Client: How does a binder cover exposed hydrophobic side chains when positively charged ones lie in the same site? That is the problem posed by this PEGA domain-containing protein from a Candidatus Rokubacteria bacterium.

Target sequence: MSYVIVRFVEPREVYIDDQAQGSNLAASGKPRALFVGAGVHTFRLGGAADVDPPTQKLDVPERPILDPFSVAFHKC

Starting minibinder, 73 residues: SSPKEVAEMRAKVEDLLKGFTPRELRMVRNGIYSSSIERKFANFMKKYGEDLDADLFKEVVYELIREKLAALQ

Structure prediction before any mutation:
């Protein structure tokens, strides 16, 4: 199992394998850790089509909560 | 993070770590997770994980581990 942080300049719904996971940010406005199985997953963000890359297919390693796997998207 | 957010996180993490042995504290510091350590973190994440500032949590856990291990010397 793995913990993942999805980074983006603003809050967006995170989709992992087309399943909604909630926002990339906690209610405090800070990064939220997501819990997912290790292995290959496809990540994308909801909202406007202003995200680069629009999707990411990544082989997610096993990561504990104190060393989460970081997935970054950029606004274009 | 604000001083208030830090203080609140410290309180939660103190509660998490109070049941840890010195060996368990050293294991977490070194990135080594026994089944007992994993269960304690999993229970914490069930309670707080939906609204947890992950970066602050990491910082506070390591800070408190460092403080607790220093107090044992």
């Amino acid at each position: 199992m793995s913990y993942v942080i999805v980074r983006f300049v603003e809050p967006r719904e995170v989709y992992i394998d087309d399943q909604a996971q909630g926002s990339n940010l906690a209610a405090s406005g800070k990064p939220r850790a997501l819990f997912v199985g290790a292995g290959v997953h496809t990540f994308r963000l909801g909202g406007a089509a202003d995200v680069d890359p629009p999707t990411q297919k990544l082989d997610v390693p096993e990561r504990p909560i104190l060393d989460p796997f970081s997935v970054a998207f950029h606004k274009c | 993070s604000s001083p208030k957010e830090v203080a609140e996180m410290r309180a939660k993490v103190e509660d998490l770590l109070k049941g840890f042995t010195p060996r368990e504290l050293r294991m977490v510091r070194n990135g080594i997770y026994s089944s007992s350590i994993e269960r304690k973190f999993a229970n914490f994440m069930k309670k707080y994980g939906e609204d947890l500032d992950a970066d602050l949590f990491k910082e506070v856990v390591y800070e408190l581990i460092r403080e607790k291990l220093a107090a044992l010397q």

Consultant: The structures and binding effects here all come from computed models, and none is measured. The target offers a hydrophobic loop at P64, I65 and L66, strands bearing Y3, I5 and R7, and a loop from A26 to A33 that includes K30 and R32. The binder meets them mainly with its third and fourth helices and the loop connecting them.

Client: Briefly, what do G49V and L52D together do to binding?

Consultant: They are predicted to impair it greatly. In the binder's connecting loop, G49 grazes target R32, while L52 lightly meets A26, P31 and R32. The variant has no reliable bound arrangement. Losing glycine's flexibility or putting a charge in leucine's place could be responsible.

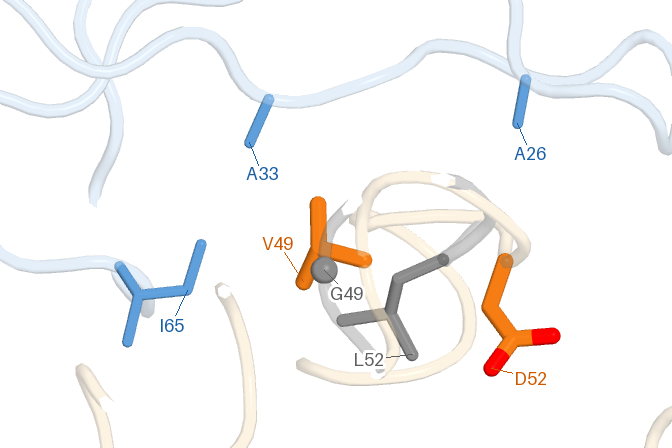
G49V and L52D overlaid on the earlier design's pose near target A26, A33 and I65, with old side chains gray, new ones orange and target residues blue. Throughout, dashed lines are the polar contacts of just the one model drawn; the discussion ignores those that don't recur across predictions.

Client: Is K58Y a gain, a loss or neutral?

Consultant: A large predicted loss. K58, in the binder's fourth helix, lies against target L66, and with tyrosine the binder cannot be confidently placed. A rigid ring may not fit where a flexible chain does.

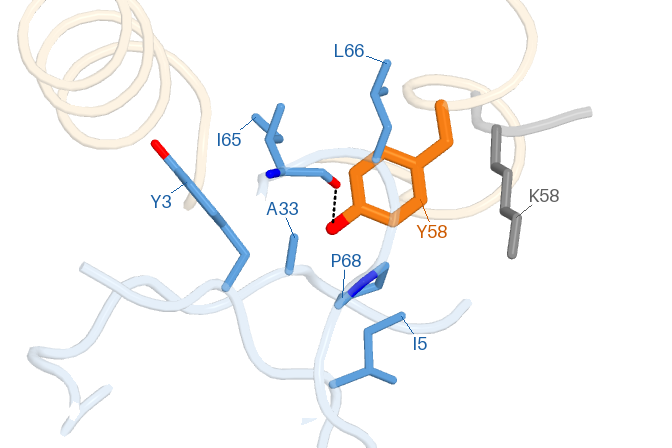
K58Y with target Y3, I5, A33, I65, L66 and P68.

Client: Does D53H bind more tightly than the best design so far?

Consultant: No, it is expected to bind less tightly. Binder loop residue D53 rests against target K30, whereas histidine leaves the docking uncertain. A small, negative side chain plausibly suits that lysine better.

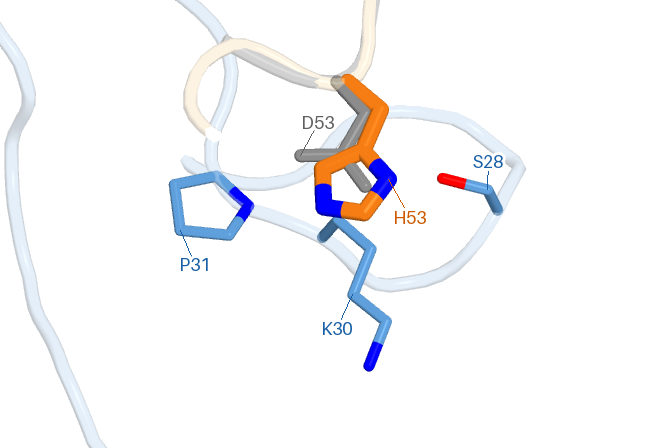
D53H with target S28, K30 and P31.

Client: How would you characterise the effect of V28T?

Consultant: Neutral, with predicted binding unaltered. Valine in the binder's second helix only brushes target L66, as does the similarly shaped threonine. So marginal a contact seems to tolerate a hydroxyl. V28 stays.

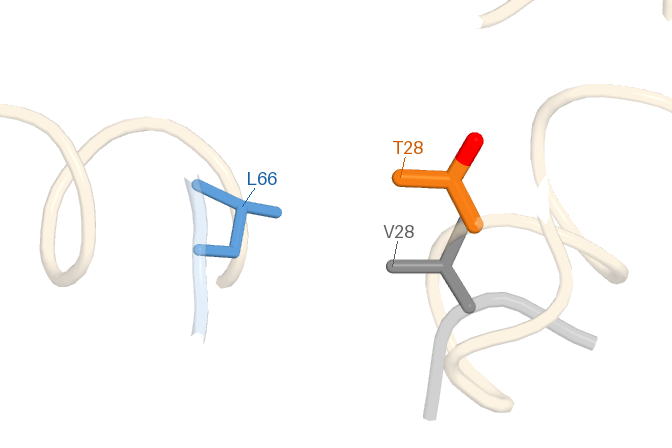
V28T with target L66.

Client: Which binds more tightly, K58M or the best design so far?

Consultant: Neither; they look equivalent in the models. Methionine keeps lysine's contact with target L66 and also reaches P68. Taken with the tyrosine result, this suggests that a slender, flexible chain matters more here than charge. The starting design remains the reference.

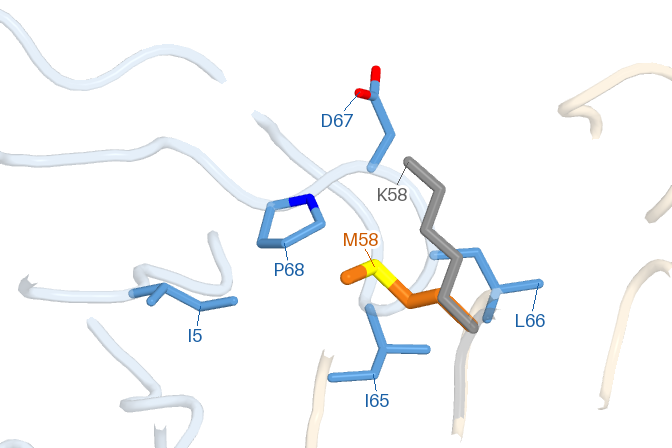
K58M with target I5, I65, L66, D67 and P68.

Client: In short, what does D55Y do to binding?

Consultant: It greatly improves predicted binding. This fourth-helix position trades a salt bridge with target R7 for packing against I5 and P31. Elsewhere, binder M45 meets target A33, binder E50 gains a backbone hydrogen bond to R32, and binder L52 pairs backbone to backbone with A33. The ring probably covers nonpolar surface and helps seat the connecting loop. D55Y is carried forward.

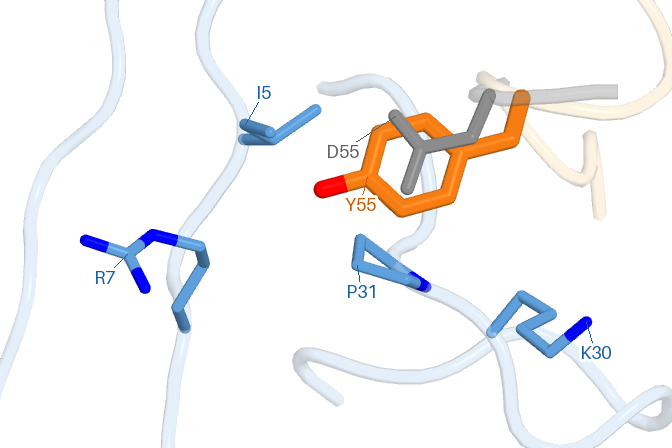
D55Y with target I5, R7, K30 and P31.

Client: Would you label V28H with Y62R a gain, a loss or neutral?

Consultant: A large computed loss. Binder H28 presses on target L66 more than valine does, but R62, in the fourth helix, gives up most of tyrosine's contact with it. Binder M45 shifts from target Y3 and I65 to F35, and binder E50 loses its backbone bond, although binder Y33 gains a hydrogen bond to the I65 backbone. Removing aromatic cover from L66 may be costly, but neither mutation is isolated.

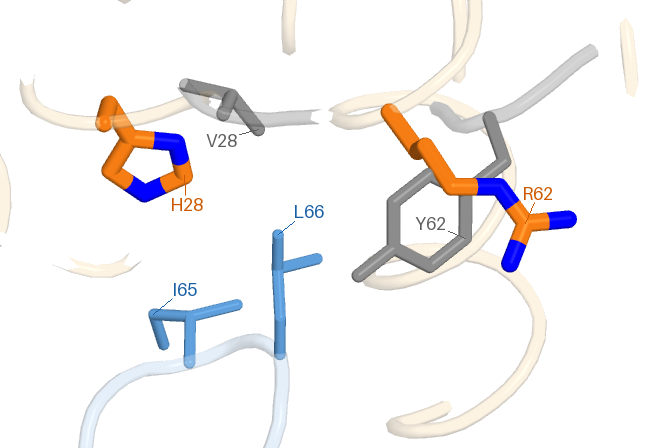
V28H and Y62R with target I65 and L66.

Client: Does D51T with V61I bind more tightly than the best design so far?

Consultant: No, less tightly, by prediction. Binder D51 sits against target A26 and A27 and hydrogen-bonds to the A27 backbone. Threonine only skims A26 and R32, and the bond between binder L52 and target A33 disappears too. Binder position 61 touches L66 either way, so the loosened loop is the likelier cause.

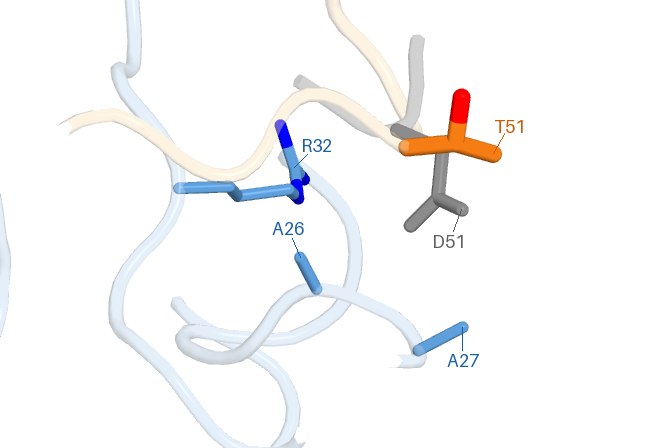
D51T with target A26, A27 and R32.

Client: What is the effect of E50K?

Consultant: Favourable: modelled binding improves. In the best design so far, binder loop residue E50 has a backbone hydrogen bond to target R32, while lysine hardly reaches that residue. These contacts do not explain the gain, especially with a positive charge arriving near arginine. E50K is kept alongside D55Y.

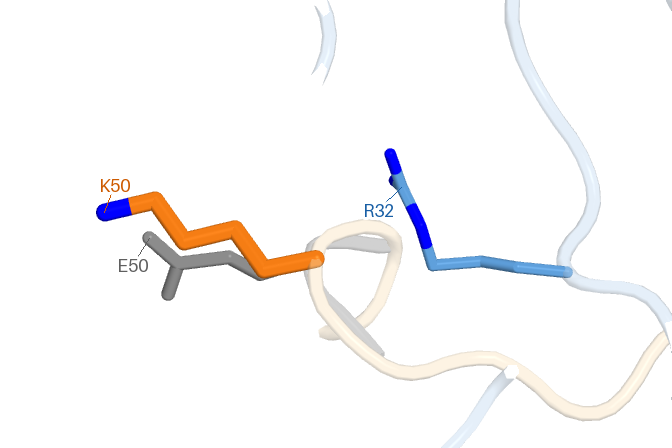
E50K with target R32.

Client: Between L64V and the best design so far, which binds more tightly?

Consultant: The best design so far is predicted to. Neither residue at this fourth-helix position keeps in contact with the target. Valine is shorter and less suited to helices, so the cost may lie in the binder's own fold.

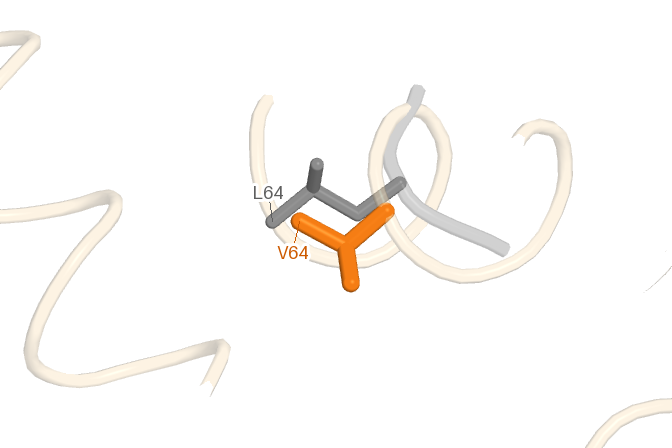
L64V, with no target residue near enough to be drawn.

Client: Briefly, how do K50Y and V61L affect binding?

Consultant: They severely impair it in the predictions. Binder Y50 only grazes target R32, as lysine does, and binder L61 lies against L66, as valine does. The contacts reveal neither the reason nor which mutation is responsible.

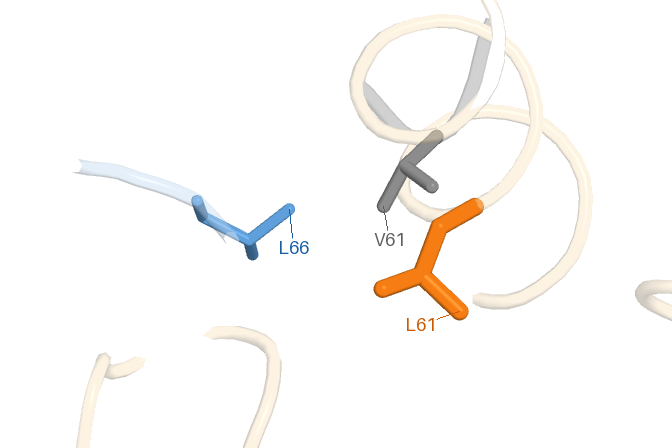
V61L with target L66.

Client: Gain, loss or neutral for K50R?

Consultant: Neutral, as modelled. Arginine restores the backbone hydrogen bond to target R32, and binder F41 picks up target L66, without a net benefit. Since glutamate also makes that bond and fares worse than lysine, the bond seems not to decide the outcome. K50 stays.

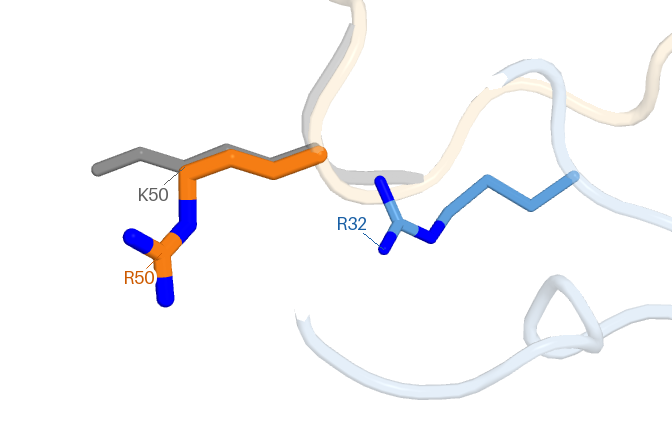
K50R with target R32.

Client: Does F41W with A54L bind more tightly than the best design so far?

Consultant: No, it is expected to bind far less tightly. F41, in the binder's third helix, leans on target I65. A54, in the fourth, nestles against target A33 and shares a backbone hydrogen bond with P31. With both enlarged, no dependable complex emerges. Crowding at either position is plausible.

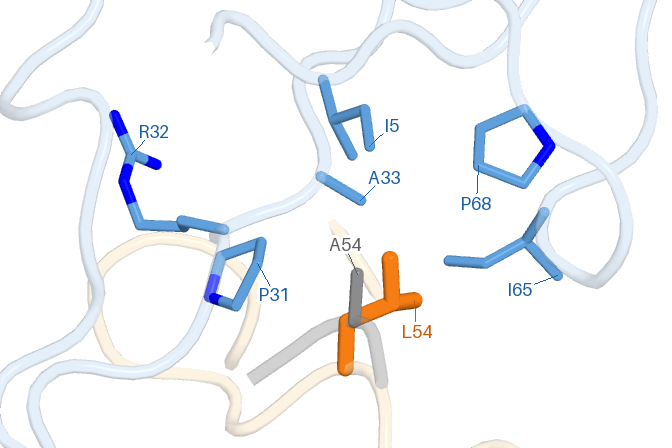
A54L with target I5, P31, R32, A33, I65 and P68.

Client: How would you characterise A54G with F57V?

Consultant: Very unfavourable: computed binding suffers badly. Binder G54 keeps the backbone bond to target P31 but loses alanine's contact with A33. Nearby, binder V57 reaches only I65, where phenylalanine spans I65 and L66. New contacts from binder A42 and M45 to target F35 do not compensate. Both mutations remove nonpolar surface, and either could weaken the fourth helix.

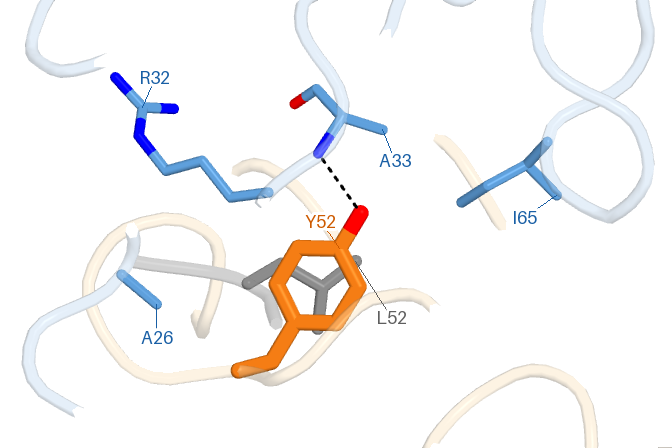
L52Y, a separate mutation from this pair, with target A26, R32, A33 and I65.

Client: Which binds more tightly, E5D with L52Y or the best design so far?

Consultant: The best design so far, by a wide predicted margin. E5, in the binder's first helix, lightly touches target S28, while binder L52 pairs with the backbone of target A33. The variant has no trustworthy placement. A bulky ring may disturb the loop's fit, though E5D could contribute.

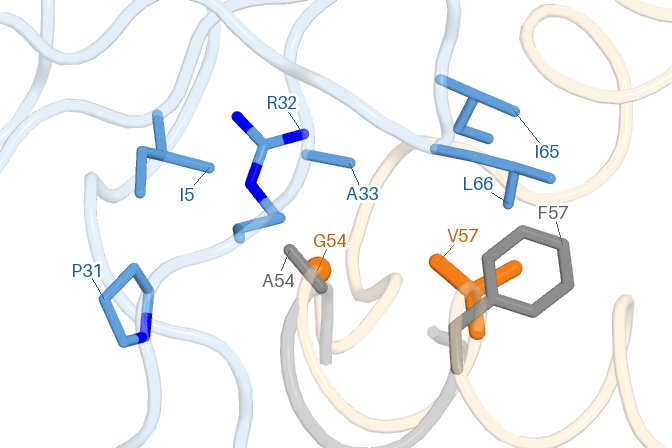
The earlier pair A54G and F57V with target I5, P31, R32, A33, I65 and L66.

Client: In brief, what does F41L do to binding?

Consultant: It sharply impairs predicted binding. Leucine in the binder's third helix still meets target I65, so the contact partner alone does not explain it. The phenyl ring may fill this space or support the binder's helices better.

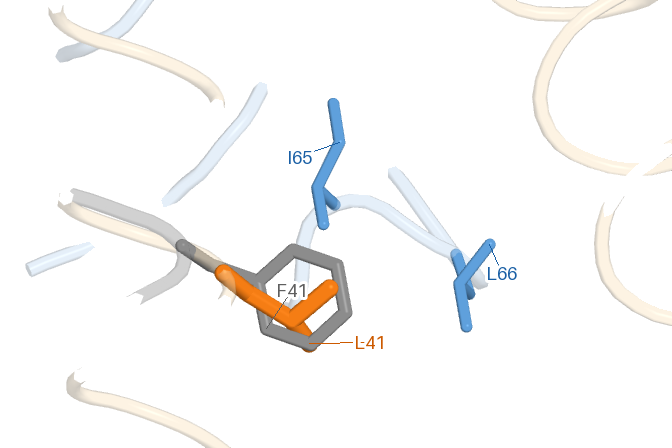
F41L with target I65 and L66.

Client: Is F57L with E59R a gain, a loss or neutral?

Consultant: A predicted gain, and both are kept. Binder L57 spans target I65 and L66 as phenylalanine does, and binder Y55 now also touches K30. Position 59, on the same helix, has no lasting target contact before or after. Leucine may fit better, or arginine may act indirectly; their effects cannot be separated.

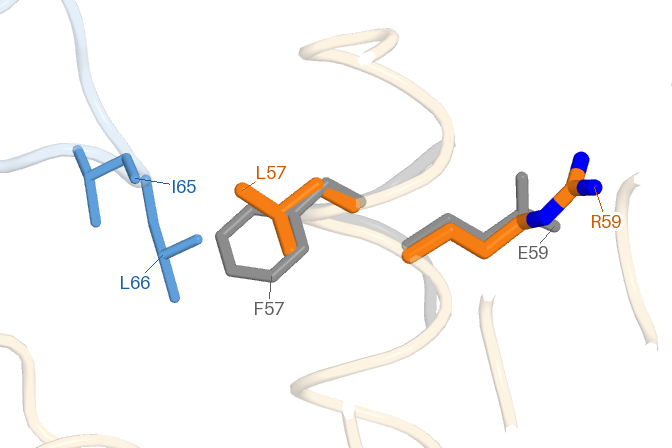
F57L and E59R with target I65 and L66.

Client: Which design is best overall?

Consultant: The one carrying E50K, D55Y, F57L and E59R. It has a confidently modelled interface and is predicted to bind far better than the start.

Final sequence: SSPKEVAEMRAKVEDLLKGFTPRELRMVRNGIYSSSIERKFANFMKKYGKDLDAYLLKRVVYELIREKLAALQ

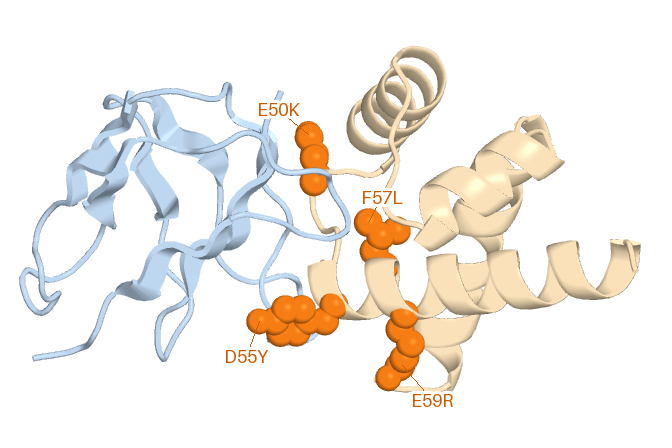
The final complex, with the target pale blue, the binder pale orange and side chains that differ from the start as orange spheres.

Client: What does this target want from a binder?

Consultant: The predictions favour nonpolar cover over target P64, I65 and L66, supplied by binder Y33, F41, M45, L57, K58, V61 and Y62. Position 41 prefers phenylalanine to leucine, 57 does well with a side chain reaching both I65 and L66, and 58 accepts lysine or methionine. The clearest single gain is tyrosine at binder 55, against target I5 and P31, even at the price of a salt bridge.

They also favour a connecting loop that follows the target's backbone, with binder G49, D51, L52 and the adjoining A54 hydrogen-bonded to target R32, A27, A33 and P31 respectively, and binder D53 beside S28 and K30. At binder 50, lysine or arginine is preferred to glutamate.

They argue against F41L, D53H, K58Y and L64V in the binder. Changes to G49, D51, L52, A54, V61 or Y62 also deserve caution, though that evidence comes only from paired mutations.